# Design review: a nanobody against a Rhodobacterales fibronectin-binding protein

The target is a fibronectin-binding protein from Rhodobacterales, or possibly one domain of it.

Target sequence: MIPRLAFATLIATTPAFADISGSYDAQGRNPDGSGYSGTVQIVEANGMVSVDWRVGSQNYSGKGPVNGDVVTVDWGQRDPVVYVIMPDGELHGTWADGAGLEKLTPR

The binder is a 117-residue nanobody (VHH).

Starting sequence: QLQLVESGGGLVQAGGSMRLSCAASGSIPFPYNGWHRQAPGKQRELVAAITNGGTDYDDSVKGRFTISRDNTKNTVYLQMNSLKVEDTAVYYCARSLNMFPDGDLYWGQGTQVTVSS

Computed backbone of the complex, before any changes:
């Protein structure tokens, strides 16, 4: 019985960036130091995200790229929202050039 | 120091129109911009707010008032149509670097709007 050795092309898998699409609870800190909470919807496609916030009665929106574990969201202000994707699926971010903070916890 | 200056108020007959403007003295855009009003004997209350995610209106003004902004002029507008005597109030523009809700607001000095029957 002659063993057959198939020559398979191994495609090196880079670590998959997690698809971060979904609903999140937001907890954050405003630039004046006060806290806030809300909900966030993220849609990821083709290395880009669309982010929609609801904070109280107010809505915000933004878009931007995912590069590795870093998400950069243009929301119409001078400074973007920047998240780091954590191993547990949380997103930890800054806004207002670091004066604002936000943590997203998957729902 | 941020200063907000309202203009455009005055006396108008019921059914008339008026446009308020709120210019800010800085170049830093604000994520939250709003108009509030205070009628005699009442607490100051939200009339309209605008963010990049949309607008929010008090039910008493929906369909009659329109908030808008011009970021190149750092100015926020309130177009008021079909004015009623009940709209008589001091109108204040407000801005915040916070994501609403309930953060401290920067306030203008107010502009009187008086609607006569």
């Amino acid at each position: 019985m002659i063993p057959r050795l198939a020559f398979a092309t191994l495609i090196a898998t880079t670590p998959a960036f997690a698809d971060i699409s979904g609903s999140y609870d937001a907890q954050g800190r405003n630039p004046d130091g006060s806290g806030y909470s809300g909900t966030v919807q993220i849609v990821e496609a083709n290395g880009m995200v669309s982010v929609d916030w609801r904070v109280g009665s107010q809505n915000y929106s933004g878009k931007g790229p995912v590069n590795g574990d870093v998400v950069t969201v243009d929301w119409g202000q001078r400074d973007p929202v920047v998240y780091v994707i954590m191993p547990d699926g949380e997103l930890h971010g800054t806004w207002a050039d670091g004066a604002g903070l936000e943590k997203l916890t998957p729902r | 120091q941020l200063q907000l200056v309202e203009s455009g108020g005055g006396l108008v007959q019921a059914g008339g129109s008026m446009r308020l403007s709120c210019a800010a003295s800085g170049s830093i855009p604000f994520p939250y911009n709003g108009w509030h009003r205070q009628a005699p004997g009442k607490q100051r209350e939200l009339v309209a707010a605008i963010t990049n995610g949309g607008t929010d209106y008090d039910d008493s003004v929906k369909g009659r008032f329109t908030i808008s902004r011009d970021n190149t002029k750092n100015t926020v507008y309130l177009q008021m149509n079909s004015l009623k005597v009940e709209d008589t109030a001091v109108y204040y523009c407000a801005r915040s670097l916070n994501m609403f809700p309930d953060g401290d607001l920067y306030w203008g000095q107010g502009t009187q709007v008086t609607v006569s029957s």

The site spans strands bearing the target's Asn30, Tyr36, Trp53, Val55, Gln58 to Ser61 and Trp95, and loops bearing its Pro31, Asp32 and Trp75 to Arg78. Numbering is sequential along each chain and follows no antibody scheme.

All structures and binding effects here are predictions, not measurements. Each mutant is made from the baseline, the best design so far, and compared with it.

## The middle of CDR3

Computed against the starting design, N98H is negative for binding. The binder's Asn98 rests against target Asn30 and hydrogen-bonds to target Asp32. A histidine ring may fit that polar spot less well, but the mutant has no reliable pose to confirm it.

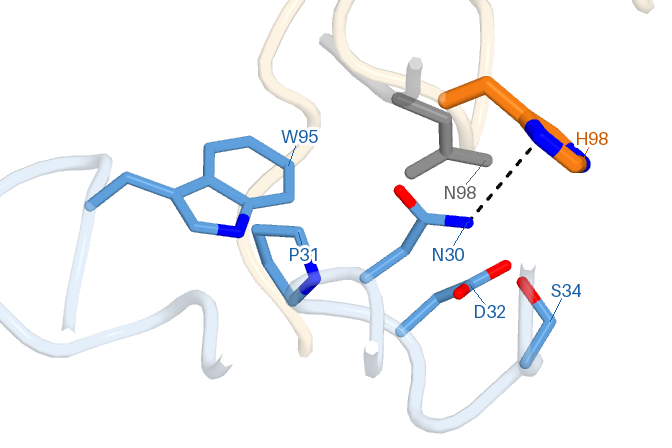
N98H, with the old side chain gray, the new one orange, and target residues including Asn30 and Asp32 blue. Here and below, any dashes link polar atoms that lie close in one sampled model; the text follows the consensus of the predictions, so the two can differ.

After M99Q, the binder is expected to show a loss in affinity. Its Met99 lies among the target's Tyr36, Trp53, Val55, Tyr60, Trp75 and Trp95. The mutant's placement is uncertain, but a polar amide probably suits this largely aromatic pocket less well than methionine does.

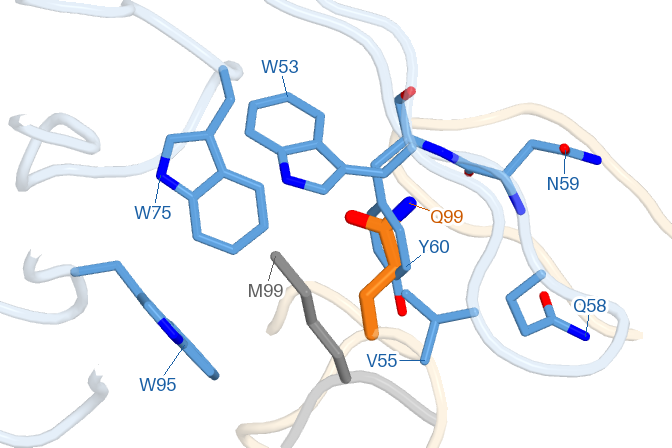
M99Q laid onto the baseline pose, with target Trp53, Val55, Tyr60, Trp75 and Trp95.

F100N greatly tightens the binder's predicted grip, and this mutant becomes the baseline. Phe100 lies against target Gln58, whereas Asn100 hydrogen-bonds to target Asn30. A compact polar side chain with a partner appears to serve this position better than a large ring.

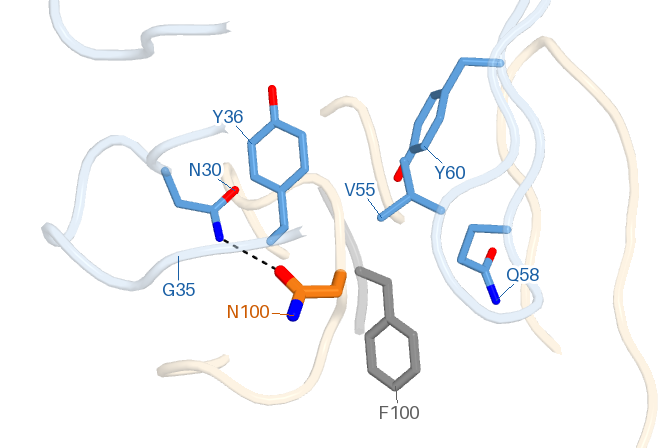
F100N, with target Asn30, Tyr36, Val55 and Gln58.

## CDR2 and the flank of CDR3

The binder bearing N52G is predicted to stick far worse than the baseline. Asn52 hydrogen-bonds to the backbone of target Ser61 and Trp75, which glycine only grazes. The backbone bond between binder Gly53 and target Asn59 also goes. New CDR1 contacts, including a bond from binder Ser27 to target Arg78, apparently cannot make up for a less well anchored CDR2.

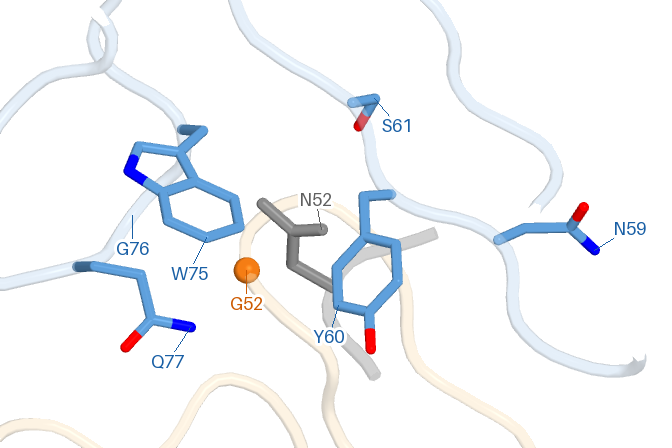
N52G, with target Asn59, Ser61 and Trp75.

The L97W mutant loses a great deal of predicted affinity. The binder's Leu97 only brushes target Pro31 and Trp95, and no dependable complex emerges with tryptophan. The larger side chain may crowd the interface or disturb CDR3.

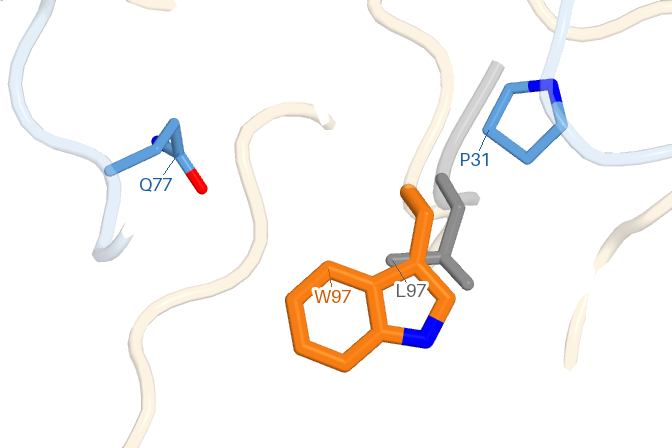
L97W laid onto the baseline pose, with target Pro31 and Gln77.

A49W computes as negative for binding. The binder's Ala49 hardly reaches target Gln58. Tryptophan packs against target Ser57 and Gln58, but binder Asp56 loses its hydrogen bond to that serine. The added packing seems not to repay the cost of accommodating the ring.

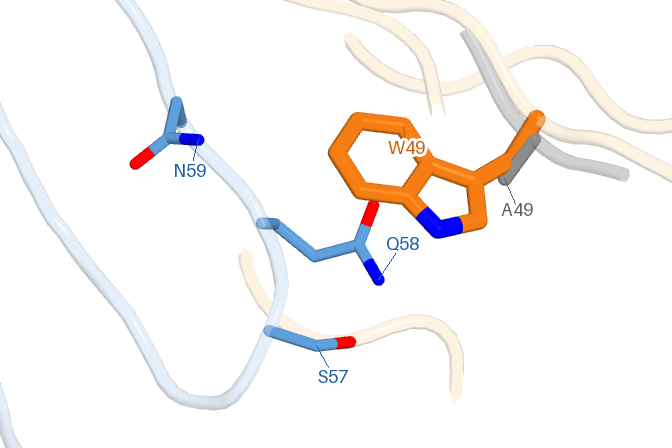
A49W, with target Ser57, Gln58 and Asn59.

## The aromatic pocket and its polar rim

After N98M, the modelled binder shows a large loss in affinity. Methionine lies against target Asn30 and Asp32 but loses asparagine's hydrogen bond to the aspartate, and binder Asn100 loses its bond to target Asn30. Together with N98H, this suggests that a short amide at position 98 supports the surrounding polar network.

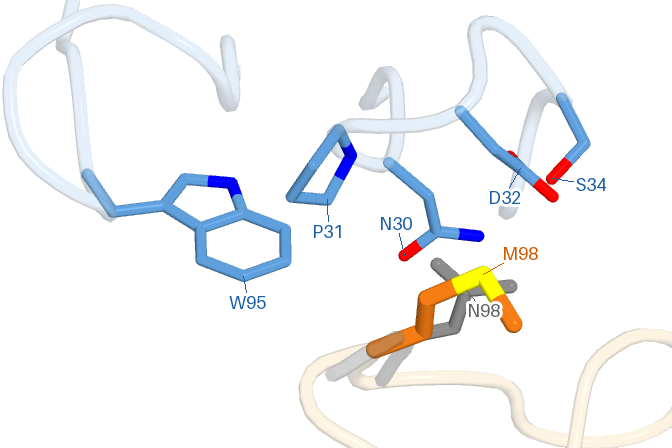
N98M, with target Asn30, Asp32 and Ser34.

M99E greatly loosens the predicted grip. In this baseline, Met99 fills the pocket while its backbone hydrogen-bonds to target Asn30 and Tyr60. The mutant cannot be placed with confidence, and the cost of burying a carboxylate among hydrophobic side chains is a likely cause of the loss.

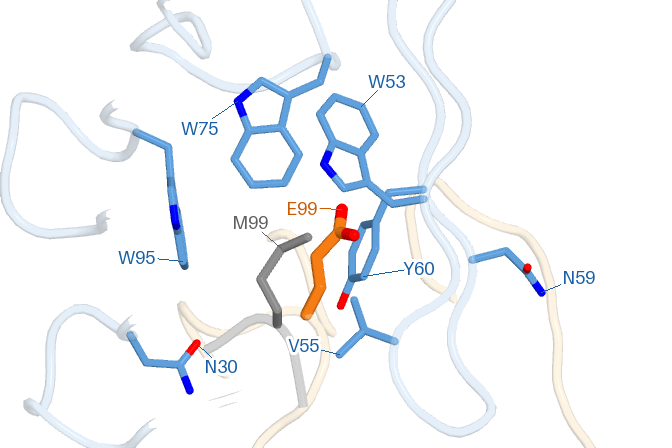
M99E laid onto the baseline pose, with target Asn30, Trp53, Tyr60, Trp75 and Trp95.

The binder bearing M99F is expected to stick worse than the baseline. Phenylalanine meets the same pocket residues and keeps the same backbone bonds, so the contacts do not explain the loss. A rigid ring may simply fit less well than flexible methionine.

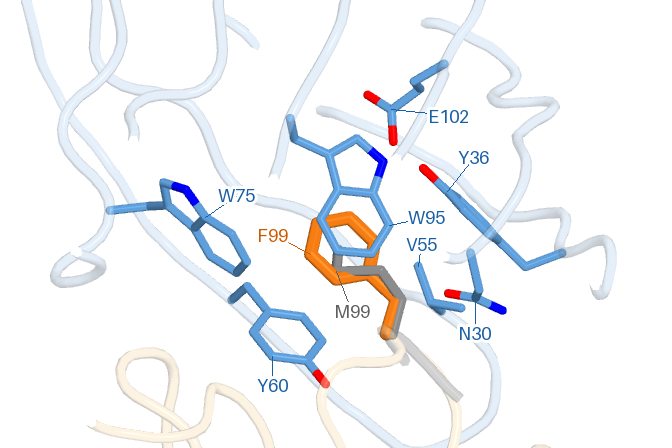
M99F, with target Tyr36, Val55, Tyr60, Trp75 and Trp95.

## CDR2 against the target backbone

The N52S mutant gains predicted affinity, making N52S/F100N the baseline. Serine keeps the hydrogen bonds to the backbone of target Ser61 and Trp75. Elsewhere, binder Ser27 gains a backbone bond to target Arg78, framework Asn71 bonds to the backbone of target Gly76, and binder Asn100 settles against target Tyr36. Binder Pro31 parts from target Gln77, and binder Asp56 from target Ser57. The shorter side chain may let the nanobody seat better while staying anchored.

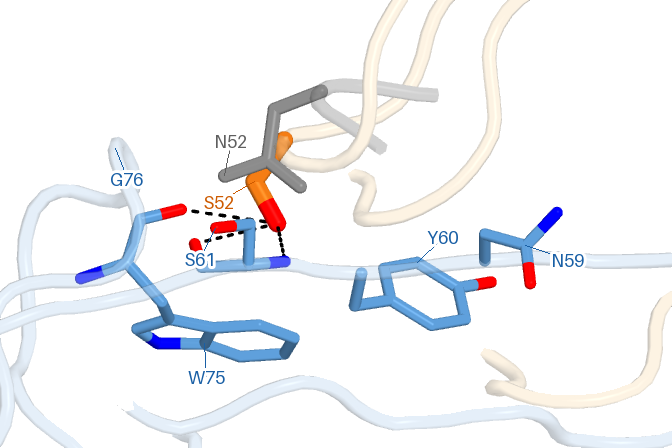
N52S, with target Ser61, Trp75 and Gly76.

## CDR3 in and around the pocket

Computed against this new baseline, M99F is strongly negative for binding. The ring again reproduces methionine's contacts, leaving the loss unexplained by them. The preference for methionine holds with either asparagine or serine at binder position 52.

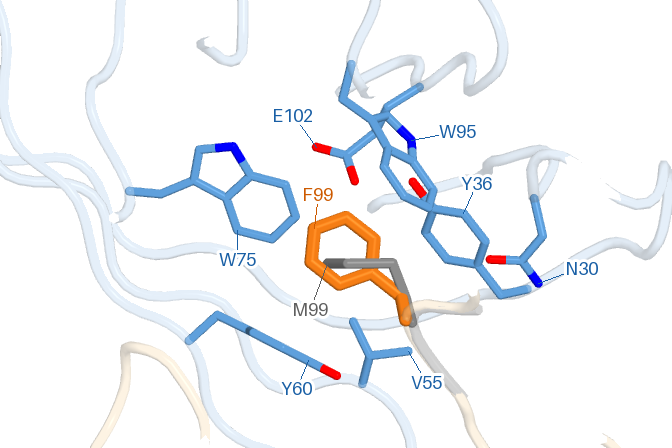
M99F, with target Asn30, Tyr36, Tyr60, Trp75 and Trp95.

After M99P, the binder is expected to show a steep loss in affinity. No trustworthy pose results. Proline probably cannot reach into the pocket as Met99 does, and it also restricts the backbone and removes its amide hydrogen.

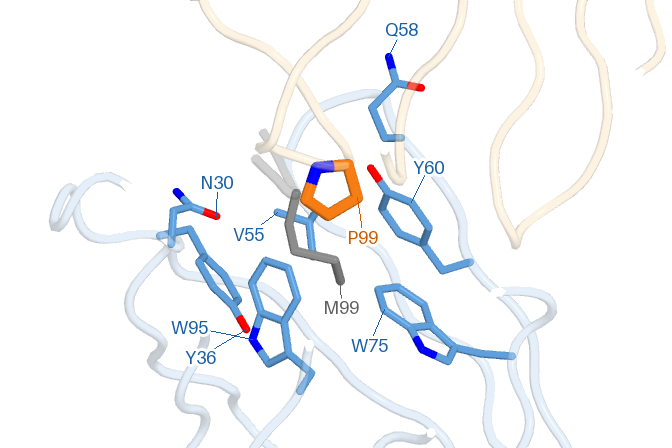
M99P laid onto the baseline pose, with target Tyr36, Val55, Tyr60, Trp75 and Trp95.

N100H loosens the modelled grip. Histidine touches target Val55, giving up asparagine's hydrogen bond to target Asn30 and its packing against target Tyr36. Polarity alone seems insufficient without a matching size and shape.

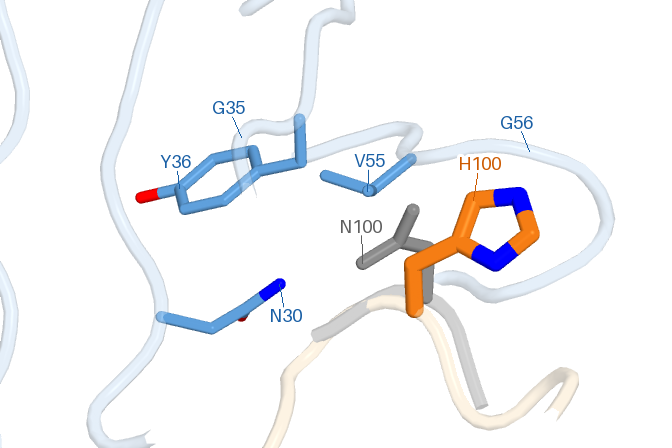
N100H, with target Asn30, Tyr36 and Val55.

The binder bearing N100G is predicted to stick less well than the baseline. Glycine loses the same interactions and only skims target Asn30 and Val55. This suggests that asparagine contributes through its own contacts, beyond being smaller than the original phenylalanine.

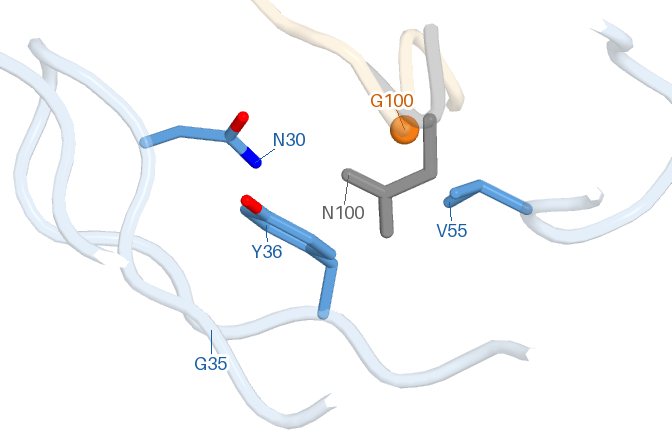
N100G, with target Asn30, Tyr36 and Val55.

The L97F mutant loses predicted affinity by a wide margin. Leucine's contact with the target is marginal, and the phenylalanine version has no well-defined binding mode. As with tryptophan, aromatic bulk seems hard to accommodate here.

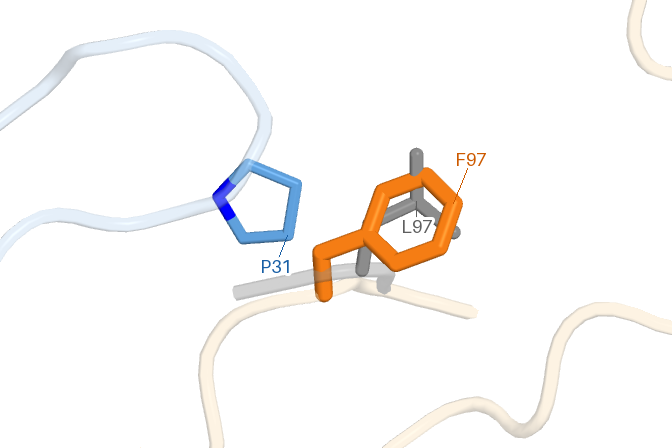
L97F laid onto the baseline pose, with target Pro31.

L97A computes as positive for binding and joins the baseline. Alanine, like leucine, scarcely meets target Pro31 and Trp95, so direct contacts do not account for the gain. The trend from aromatics through leucine to alanine suggests that less bulk helps CDR3 adopt its binding shape.

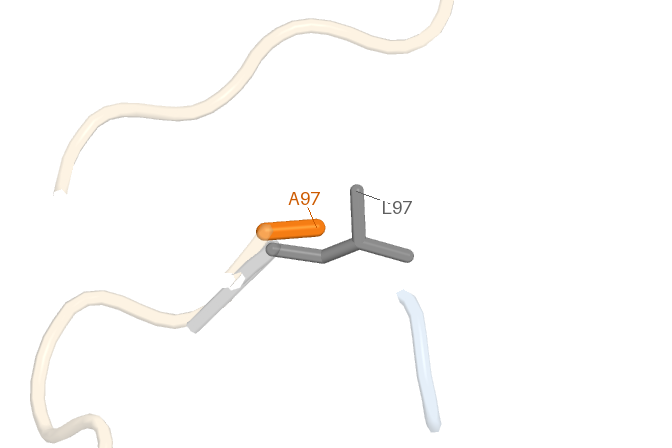
L97A, with no target residue close enough to be drawn.

## CDR1 and CDR2 beside target Trp75

After P31W, the binder shows a large predicted loss in affinity. Its Pro31, in CDR1, nestles against target Tyr60 and Trp75, while the mutant's pose is unresolved. Tryptophan may be too large for this spot, and the loop may also need proline's rigidity.

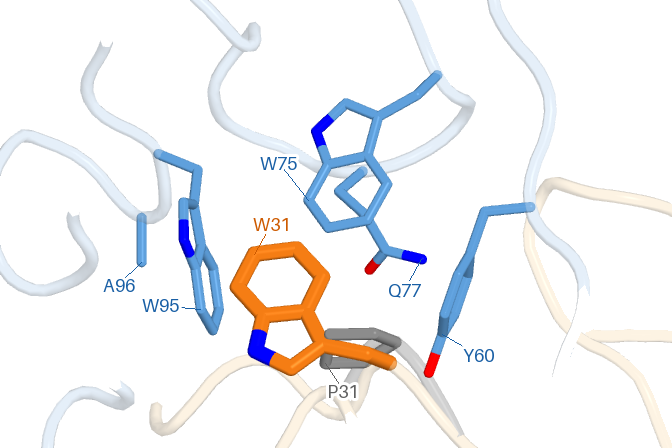
P31W, with target Tyr60, Trp75, Gln77 and Trp95.

S52I sharply loosens the computed grip. The binder's Ser52 hydrogen-bonds to the backbone of target Ser61 and Trp75, which an isoleucine side chain cannot do. Its branched bulk may add to the penalty, although there is no reliable pose to check.

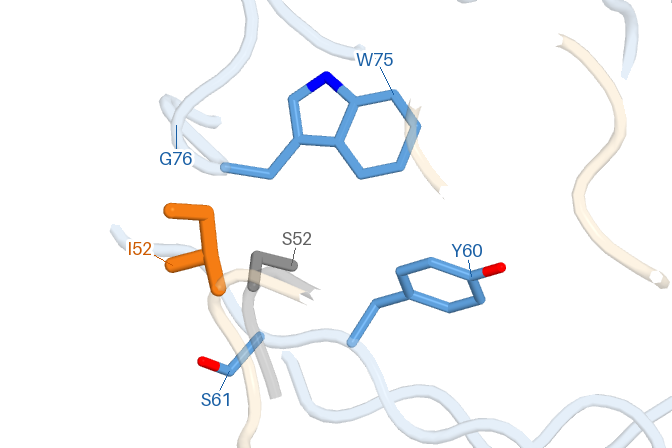
S52I, with target Tyr60, Ser61, Trp75 and Gly76.

## The whole interface

The best design overall is N52S/L97A/F100N. It has a confidently modelled interface and is predicted to bind far better than the starting design.

Final sequence: QLQLVESGGGLVQAGGSMRLSCAASGSIPFPYNGWHRQAPGKQRELVAAITSGGTDYDDSVKGRFTISRDNTKNTVYLQMNSLKVEDTAVYYCARSANMNPDGDLYWGQGTQVTVSS

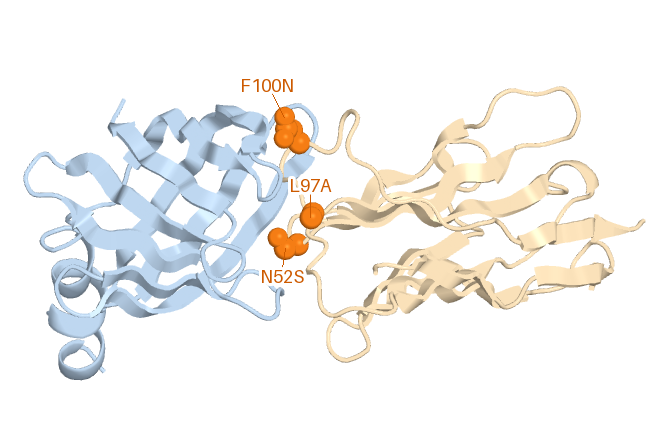
The final complex, with the target pale blue, the binder pale orange, and the side chains that differ from the start as orange spheres.

The predictions favor a binder that fills the target's aromatic pocket with a flexible hydrophobic side chain, Met99, flanked by short amides: Asn98 bonding to target Asp32, and Asn100 to target Asn30. In CDR2 they favor a small hydrogen-bonding residue at position 52, serine ahead of asparagine, against the backbone of target Ser61 and Trp75. Binder Thr51 and Gly53 also bond to the backbone of target Asn59, though no mutant tests them. Proline is worth keeping at binder position 31, and position 97 does best when small.

On the binder, the predictions disfavor glutamine, glutamate, phenylalanine or proline at 99, histidine or methionine at 98, rings or glycine at 100, and glycine or isoleucine at 52. They also argue against seeking extra contact through large aromatics at 31, 49 or 97.